The target is a non-specific lipid-transfer protein from Solanaceae, with this sequence: MAISRKLVKPLSLLLLYMVLLAESPPRAEAAITCSTVVNSLIPCLSYVMNGGKVPPTCCQGIKSLYGAAKTAADRRSVCSCLKTAASSVSGINFKNAAALPGKCGVKNIPFKISPKADCSKVK

The starting design is an 84-residue minibinder: SHMKKELKKMVDELQQLAFEVLRHAAQNEDEAKIMKVLAILSLISRQRKALKDPDVDEEEVKEDLEAIRETLEGLMEEVEAAEQ

A model of the two together, with the target as the first chain:
């Protein structure tokens, strides 16, 4: 089989097509959305609003989000989402919210859940 | 006392319904609906606090909770339809 220059152009076009269709893989480092934060932490809402037992799924959500927030940008995104949610929901017991990471074995959370958080300073 | 006990139960039920609507809205990535349900959770929380006051107007709380339920049931239909 002789590969001639008749086939070189299709390969170049295929490579160009692959480049044009390669929306680069989503940039995972900036991919934490508020929808992801809310979905992960919905199991915590009953505890932070009403008290009682911390559901195991709440702790799973906190750990998952903690592990997913690998960059400072990720952690700022989580902070901003939680700040917005804290501003939007009266009835959050912020003492319970502050206690959650410790109750779930997660340390070194770089911000407090508060409507007054300064998320630009989150490392 | 009997009516207040029923209203507290209704508050609990509506909070759970709101959590379910919120879960659907978050799965659909519908931020506008997420924010709307968070605001409704605030209204529910205010009713829960009002029921701690022995002088609360229980009929007003009931009317507010019924309006909240109607709103949440409508939102649930919307999020379920968006998933079809």
């Amino acid at each position: 089989m002789a590969i001639s220059r008749k086939l070189v152009k299709p390969l170049s076009l295929l490579l160009l097509y692959m480049v044009l269709l390669a929306e680069s893989p989503p940039r995972a480092e900036a991919a934490i959305t508020c929808s992801t934060v809310v979905n992960s932490l919905i199991p915590c809402l009953s505890y932070v609003m009403n008290g009682g037992k911390v559901p195991p799924t709440c702790c799973q959500g906190i750990k998952s989000l903690y592990g997913a927030a690998k960059t400072a940008a990720d952690r700022r995104s989580v902070c901003s989402c939680l700040k917005t949610a804290a501003s939007s929901v009266s009835g959050i017991n912020f003492k319970n919210a502050a206690a959650l990471p410790g109750k779930c074995g997660v340390k070194n959370i770089p911000f407090k859940i508060s409507p007054k958080a300064d998320c630009s300073k989150v490392k | 006392s009997h009516m207040k006990k029923e209203l507290k139960k209704m508050v609990d039920e509506l909070q759970q319904l709101a959590f379910e609507v919120l879960r659907h809205a978050a799965q659909n990535e519908d931020e506008a609906k997420i924010m709307k349900v968070l605001a409704i959770l605030s209204l529910i929380s205010r009713q829960r606090k009002a029921l701690k006051d022995p002088d609360v107007d229980e009929e007003e709380v009931k009317e507010d909770l019924e309006a909240i339920r109607e709103t949440l049931e409508g939102l649930m239909e919307e999020v379920e339809a968006a998933e079809q």

The target's site is mostly helical. It combines hydrophobic residues (Val38, Ile42, Leu45, Met49, Ala85) with polar ones (Ser35, Asn39, Ser46, Asn50, Thr84, Ser88), beside a loop running from Val89 to Gly91. The binder meets it with its first two helices and the loop between them.

Every structure and binding change here is a computed prediction, unconfirmed by measurement. Each mutant is made from the best design so far, the incumbent, and compared with it.

## Mutant 1: R23G

Q: The binder's Arg23, in helix 1, rests against the target's Ile42. Is there any binding benefit from R23G?

A: Neither benefit nor harm is predicted, and the starting design remains the incumbent. Gly23 only grazes the target's Asn39 and Ile42, which suggests that the long arginine side chain contributes little overall.

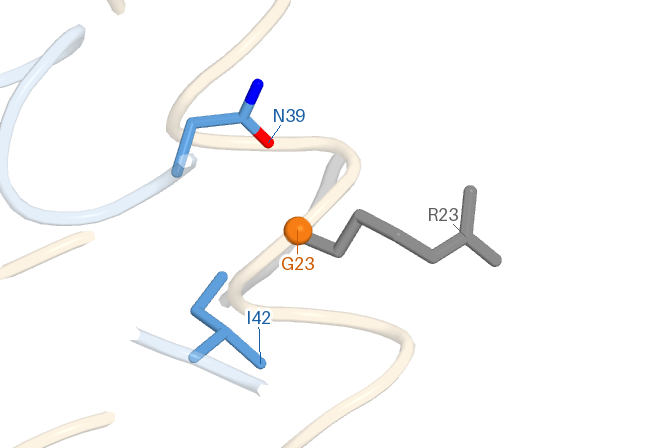
R23G beside the target's Asn39 and Ile42, with the old side chain in gray, the new residue in orange and target residues in blue. Dashes in these pictures mark polar contacts in a single prediction; the text follows the consensus of the predictions, so the two can differ.

## Mutant 2: F19W

Q: The binder's Phe19, in helix 1, lies against the target's Leu45, Ser46 and Met49. Is the F19W mutant predicted to bind more strongly?

A: No, it is predicted to bind more weakly, so Phe19 stays. The mutant cannot be placed reliably on the target. Tryptophan's double ring may be too bulky for a patch that accommodates phenylalanine.

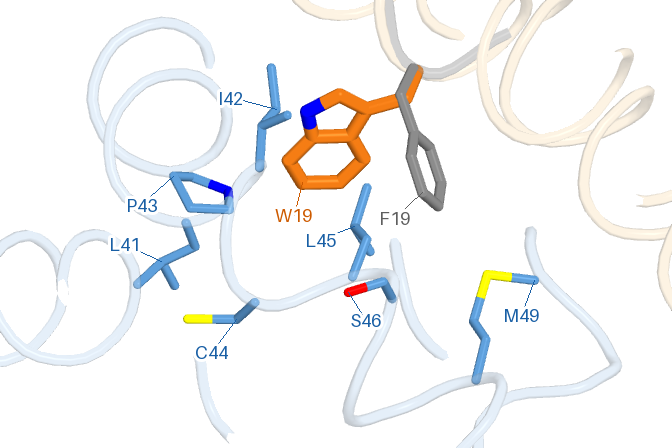
F19W laid onto the incumbent's pose, with the target's Leu41 through Ser46 and Met49.

## Mutant 3: Q27T and L38K

Q: The binder's Gln27, in helix 1, brushes the target's Asn39, while Leu38, in helix 2, sits against the target's Ala85, Ser88 and Val89. Would a mutant with Q27T and L38K bind less well than the incumbent?

A: Yes, less well by prediction, and neither mutation is kept. No dependable pose emerges. A lysine charge on a largely nonpolar patch is a plausible cause, but the two mutations are not tested separately.

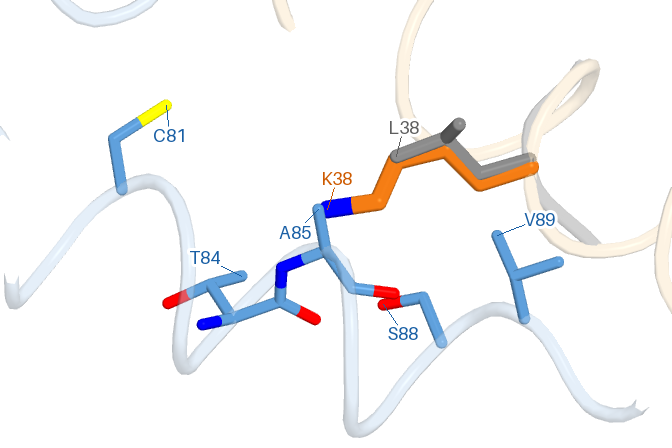
L38K laid onto the incumbent's pose, with the target's Cys81, Thr84, Ala85, Ser88 and Val89.

## Mutant 4: M35Q and I40V

Q: In the binder's helix 2, Met35 leans on the target's Thr84, and Ile40 makes no lasting target contact. Does binding benefit from M35Q with I40V?

A: Yes, a benefit is predicted, and this mutant becomes the incumbent. Gln35 forms a hydrogen bond to the target's Ser88, while Val40 stays out of the interface. An amide may suit this hydroxyl-bearing edge better than methionine does, though neither mutation can be credited alone.

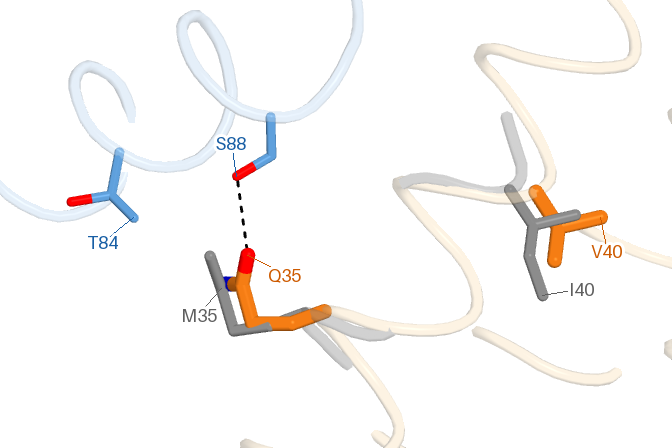
M35Q and I40V, with the target's Thr84 and Ser88.

## Mutant 5: K36E

Q: The binder's Lys36, in helix 2, has no persistent contact with the target. Is the K36E mutant expected to bind more strongly?

A: Yes, its modelled binding is stronger, and K36E joins the incumbent. Glu36 has no persistent target contact either, so contacts do not explain the gain. Reversing the charge might improve longer-range electrostatics or stabilize the helix.

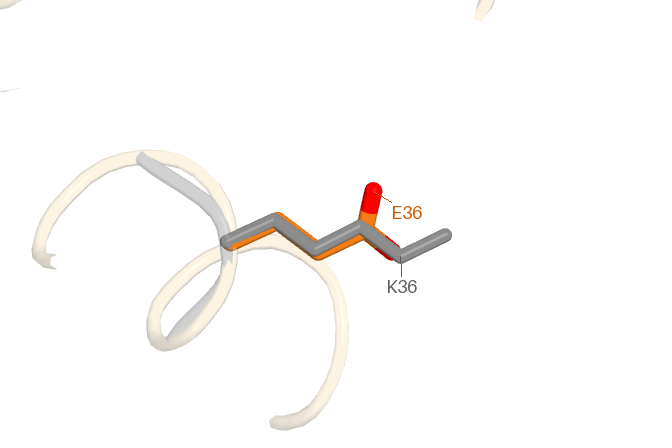
K36E, with no target residue near enough to be drawn.

## Mutant 6: A26T and Q27F

Q: In the binder's helix 1, Ala26 nestles against the target's Val38 and Asn39, and Gln27 skims that same asparagine. Would A26T with Q27F leave the design binding less well?

A: Yes, predicted binding is far weaker, and both are dropped. Thr26 keeps alanine's contacts and adds a hydrogen bond to the target's Asn39, but Phe27 finds no regular partner, and the binder's Glu29 leaves the target's Ser35. Crowding at position 26 or an exposed ring at 27 could be responsible. An extra hydrogen bond does not guarantee a better design.

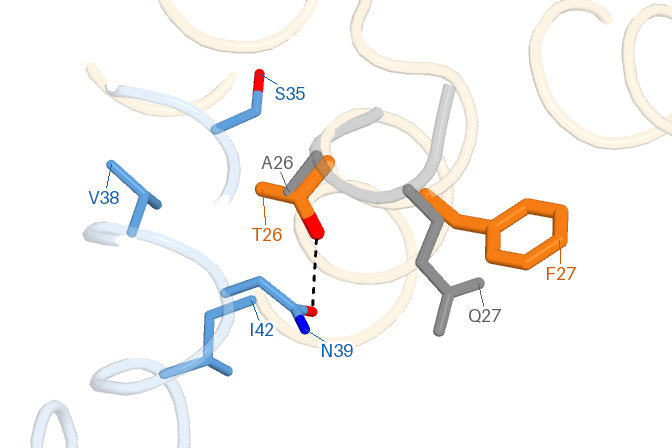
A26T and Q27F, with the target's Ser35, Val38, Asn39 and Ile42.

## Mutant 7: E31I

Q: The binder's Glu31, early in helix 2, makes only glancing contact with the target's Cys34. Any binding benefit from E31I?

A: None. It is a large predicted liability, and Glu31 stays. Ile31 makes no sustained target contact, and so small a change in contacts hardly explains the drop. Glutamate often stabilizes the start of a helix and tolerates solvent, advantages that isoleucine probably forfeits.

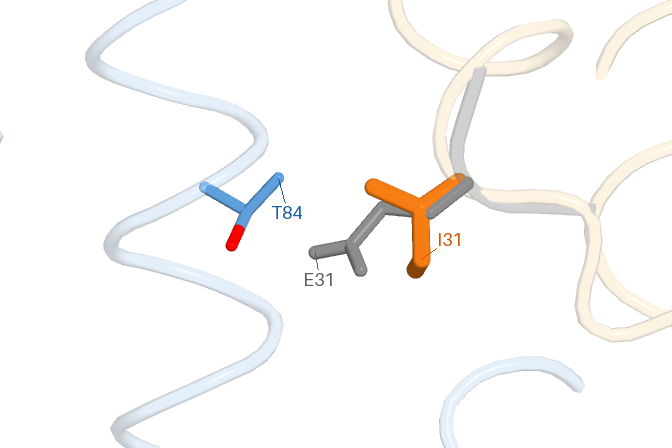
E31I near the target's Thr84, with the old binder laid onto the new pose.

## Mutant 8: D30T

Q: The binder's Asp30, in the loop between the helices, lightly touches the target's Ser35. Is the D30T mutant predicted to bind more strongly?

A: No, it is computed to bind more weakly and is set aside. Thr30 has no consistent target contact, although the binder's Phe19 regains a contact with the target's Met49 that the incumbent lacks. Aspartate may be better at shaping the turn into helix 2, or its charge may matter.

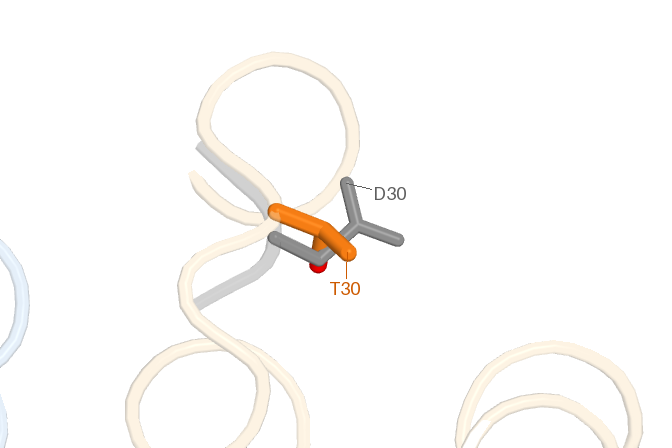
D30T, with no target residue within drawing distance.

## Mutant 9: Q27Y and D30T

Q: The binder's Gln27 and Asp30 just reach the target's Asn39 and Ser35, respectively. Would a mutant combining Q27Y and D30T bind less well than the incumbent?

A: Yes, far less well in the prediction, so the incumbent stands. Tyr27 finds no lasting target partner, Thr30 grazes the target's Ser35, and the binder's Phe19 again meets the target's Met49. Because D30T alone costs less, Q27Y seems to add a penalty, perhaps by leaving an aromatic ring exposed.

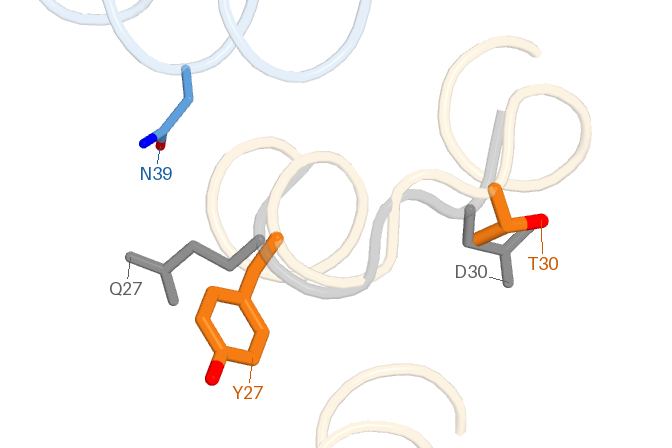
D30T and Q27Y, with the target's Asn39.

## Mutant 10: S42T

Q: The binder's Ser42, in helix 2, hydrogen-bonds to the backbone of the target's Ser88 and Ser90. Is there any binding benefit from S42T?

A: None. The predicted cost is large, and Ser42 stays. Thr42 hydrogen-bonds to the target's Ser88, but the backbone bonds are gone and the binder shifts. Its Gln15 trades a hydrogen bond with the target's Asn50 for one with Ser90, and its Phe19 leaves the target's Ser46 and reaches Val89. Threonine's extra methyl group may prevent the close approach that serine allows.

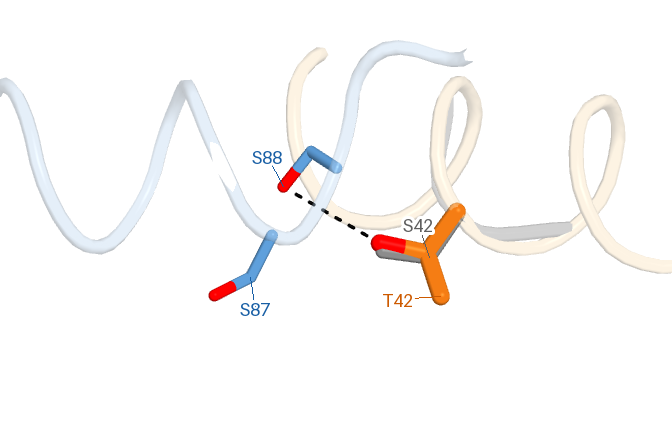
S42T beside the target's Ser87 and Ser88, with the old binder laid onto the new pose.

## Mutant 11: S42L

Q: S42L replaces the same backbone-bonding serine with a hydrophobic side chain. Is this mutant expected to bind more strongly?

A: No, weaker binding is predicted, and it is not kept. Leu42 rests on the target's Ser88 without the backbone bonds. The binder moves, its Gln15 losing the target's Asn50 and its Leu22 losing the target's Ile42. Leucine costs less than threonine, so size alone is no explanation, but both results suggest that serine's bonds help position the binder.

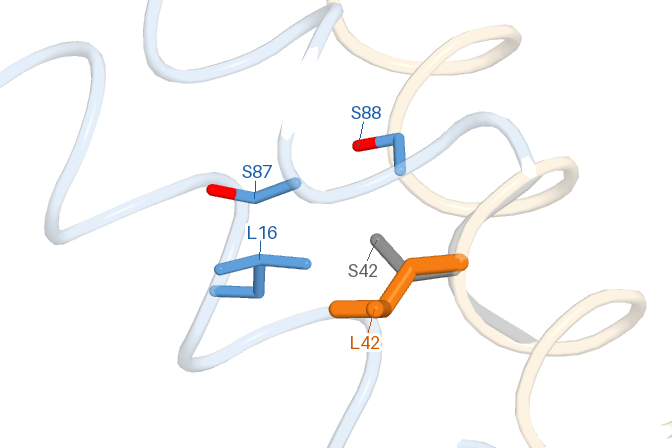
S42L with the target's Leu16, Ser87 and Ser88, the old binder laid onto the new pose.

## Mutant 12: L38S

Q: The binder's Leu38 covers the target's Ala85, Ser88 and Val89. Would the L38S mutant bind less well than the incumbent?

A: Yes, it is predicted to bind far less well and is discarded. Its placement on the target is uncertain. A small polar serine probably leaves this patch uncovered, in keeping with the decline of the mutant carrying lysine here.

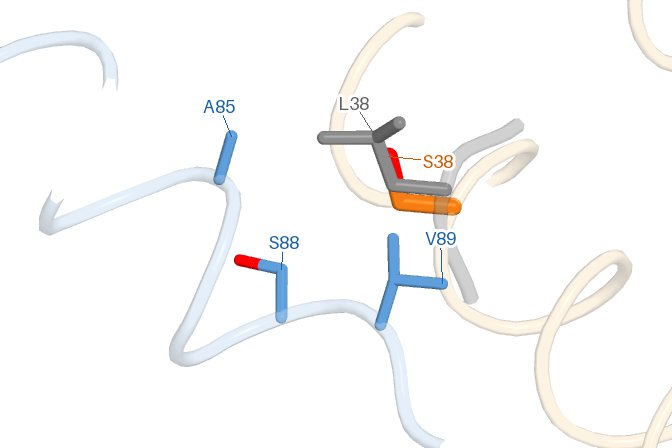
L38S, with the target's Ala85, Ser88 and Val89.

## Mutant 13: F19I

Q: In the incumbent, Phe19 contacts the target's Leu45 and Ser46. Does F19I bring any binding benefit?

A: No, it is a predicted liability, so Phe19 remains. Of those partners, Ile19 retains only Leu45. The binder shifts, with its Gln15 moving from the target's Asn50 to Ser90 and its Leu22 leaving the target's Ile42. Together with F19W, this suggests a preference for a flat ring of phenylalanine's size.

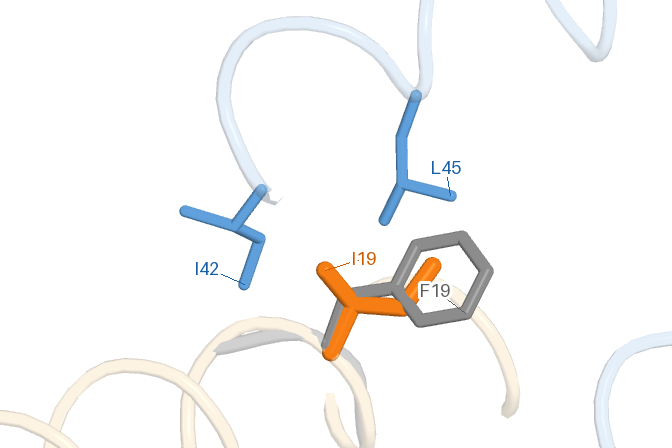
F19I beside the target's Ile42 and Leu45, with the old binder laid onto the new pose.

## Mutant 14: L38F

Q: L38F replaces the binder's leucine that lies over the target's Ala85, Ser88 and Val89. Is this mutant predicted to bind more strongly?

A: Yes, far more strongly by prediction, and it becomes the incumbent. Phe38 touches the same target residues as leucine does. Its broad ring probably covers them more fully, burying more nonpolar surface without needing new partners.

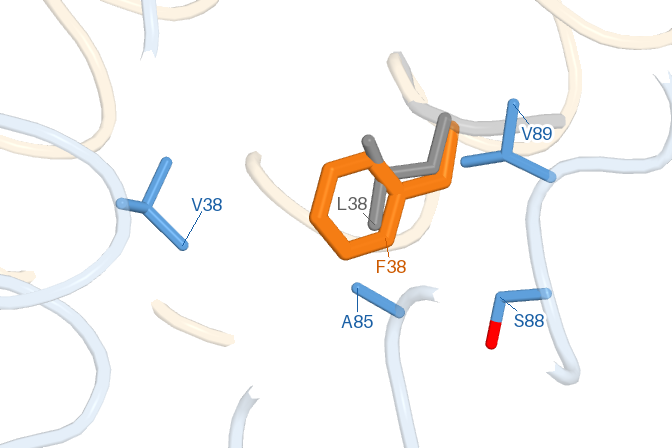
L38F, with the target's Val38, Ala85, Ser88 and Val89.

## Mutant 15: Q15T and F38L

Q: The binder's Gln15, in helix 1, hydrogen-bonds to the target's Asn50, and its Phe38 covers the target's Ala85, Ser88 and Val89. Would a mutant with Q15T and F38L bind less well?

A: Yes, computed binding is far weaker, and neither is kept. There is no reliable pose to inspect. F38L undoes a large gain and could account for much of the loss. Threonine may also be too short to reach the target's Asn50, but its share is unclear.

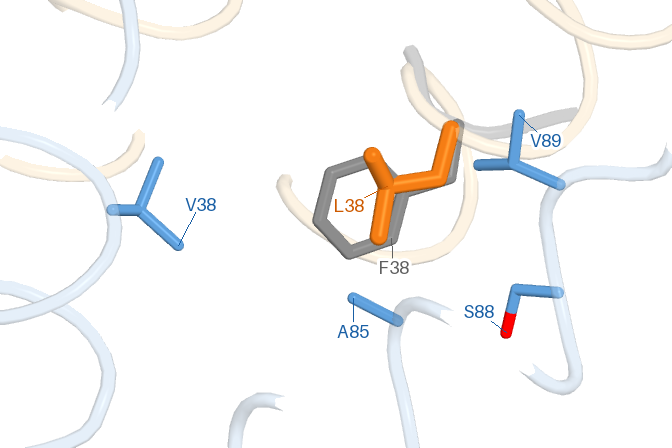
F38L, with the target's Val38, Ala85, Ser88 and Val89.

## Mutant 16: L41K

Q: The binder's Leu41, in helix 2, presses against the target's Met49. Any binding benefit from L41K?

A: None. A large loss is predicted, and Leu41 stays. Lys41 instead lies against the target's Ser88 and hydrogen-bonds to it. The repositioned binder gains hydrogen bonds to the target's Thr33, Cys34 and Asn39, while giving up contacts with Asn50, Ser46 and Ser35. The new polar bonds apparently cannot replace the leucine-methionine pairing and the arrangement it supports.

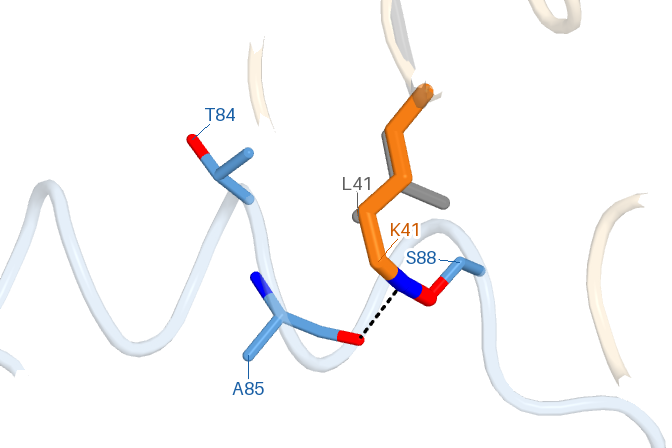
L41K with the target's Thr84, Ala85 and Ser88, the old binder laid onto the new pose.

## Mutant 17: Q15W

Q: The binder's Gln15 makes its hydrogen bond to the target's Asn50. Is the Q15W mutant expected to bind more strongly?

A: No, it is expected to bind far more weakly, and Gln15 is retained. The mutant has no well-defined placement. A rigid, bulky indole probably cannot reproduce the pairing of two amides, and it may crowd the site.

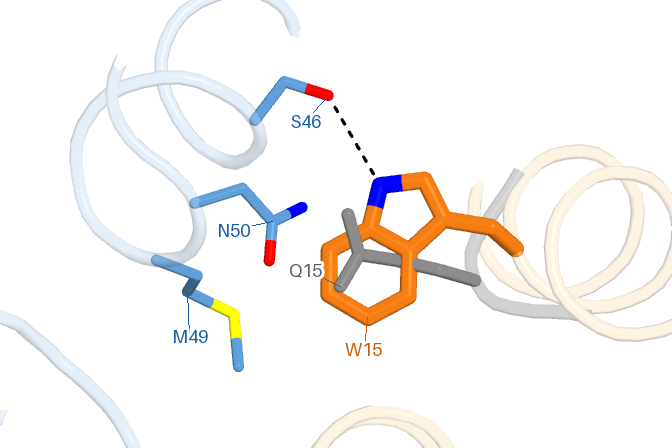
Q15W, with the target's Ser46, Met49 and Asn50.

## Mutant 18: F38Y

Q: The binder's Phe38 spreads across the target's Ala85, Ser88 and Val89. Would the F38Y mutant bind less well than the incumbent?

A: No, it is predicted to bind about as well, so the incumbent is unchanged. Tyr38 keeps the same partners, although the binder's Ile34 loses touch with the target's Ser35. The ring seems to be what matters, with the hydroxyl merely tolerated.

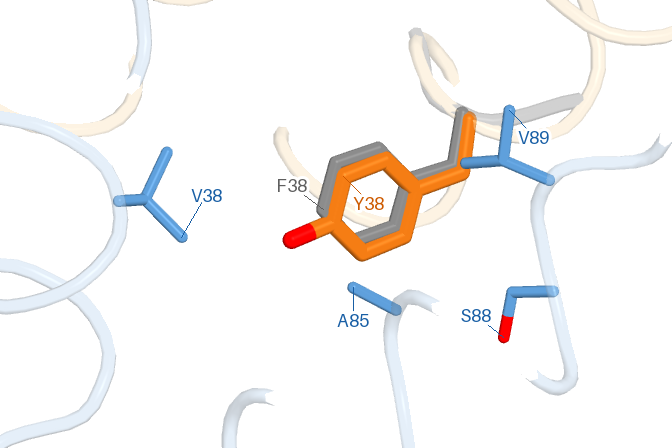
F38Y, with the target's Val38, Ala85, Ser88 and Val89.

## The final design

The best design carries M35Q, K36E, L38F and I40V. It is predicted to bind far better than the start, and its interface is modelled with confidence.

Its sequence is: SHMKKELKKMVDELQQLAFEVLRHAAQNEDEAKIQEVFAVLSLISRQRKALKDPDVDEEEVKEDLEAIRETLEGLMEEVEAAEQ

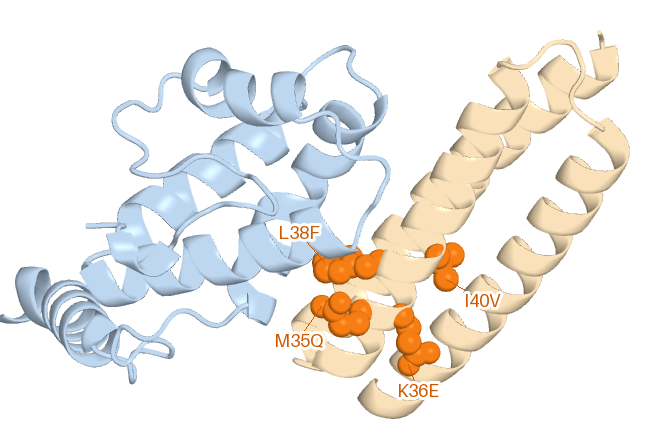
The whole final complex, with the target in pale blue, the binder in pale orange and side chains that differ from the start as orange spheres.

## What this target wants from a binder

The predictions favor well-fitted hydrophobic side chains at the center of the interface. Binder position 38 does best with phenylalanine or tyrosine over the target's Ala85, Ser88 and Val89. Position 19 prefers phenylalanine to tryptophan or isoleucine against the target's Leu45, and position 41 prefers leucine to lysine beside the target's Met49. The binder's Leu22 and Ala26 complete the packing around the target's Val38, though neither is varied alone.

Around that center, the predictions favor specific polar partners: serine at binder position 42 for the backbone of the target's Ser88 and Ser90, glutamine at 15 for the target's Asn50, and possibly glutamine at 35 for the target's Ser88. They also favor the binder's acidic Asp30, Glu31 and Glu36, despite little or no direct contact, while its Arg23 appears dispensable.

The changes to avoid, by these predictions, are small polar or charged residues on the hydrophobic patches, threonine or leucine in place of the binder's Ser42, and bulky aromatics at binder position 15 and probably 27. New hydrogen bonds deserve caution when they come with a displaced binder, since every mutant seen to shift the pose is predicted to bind more weakly.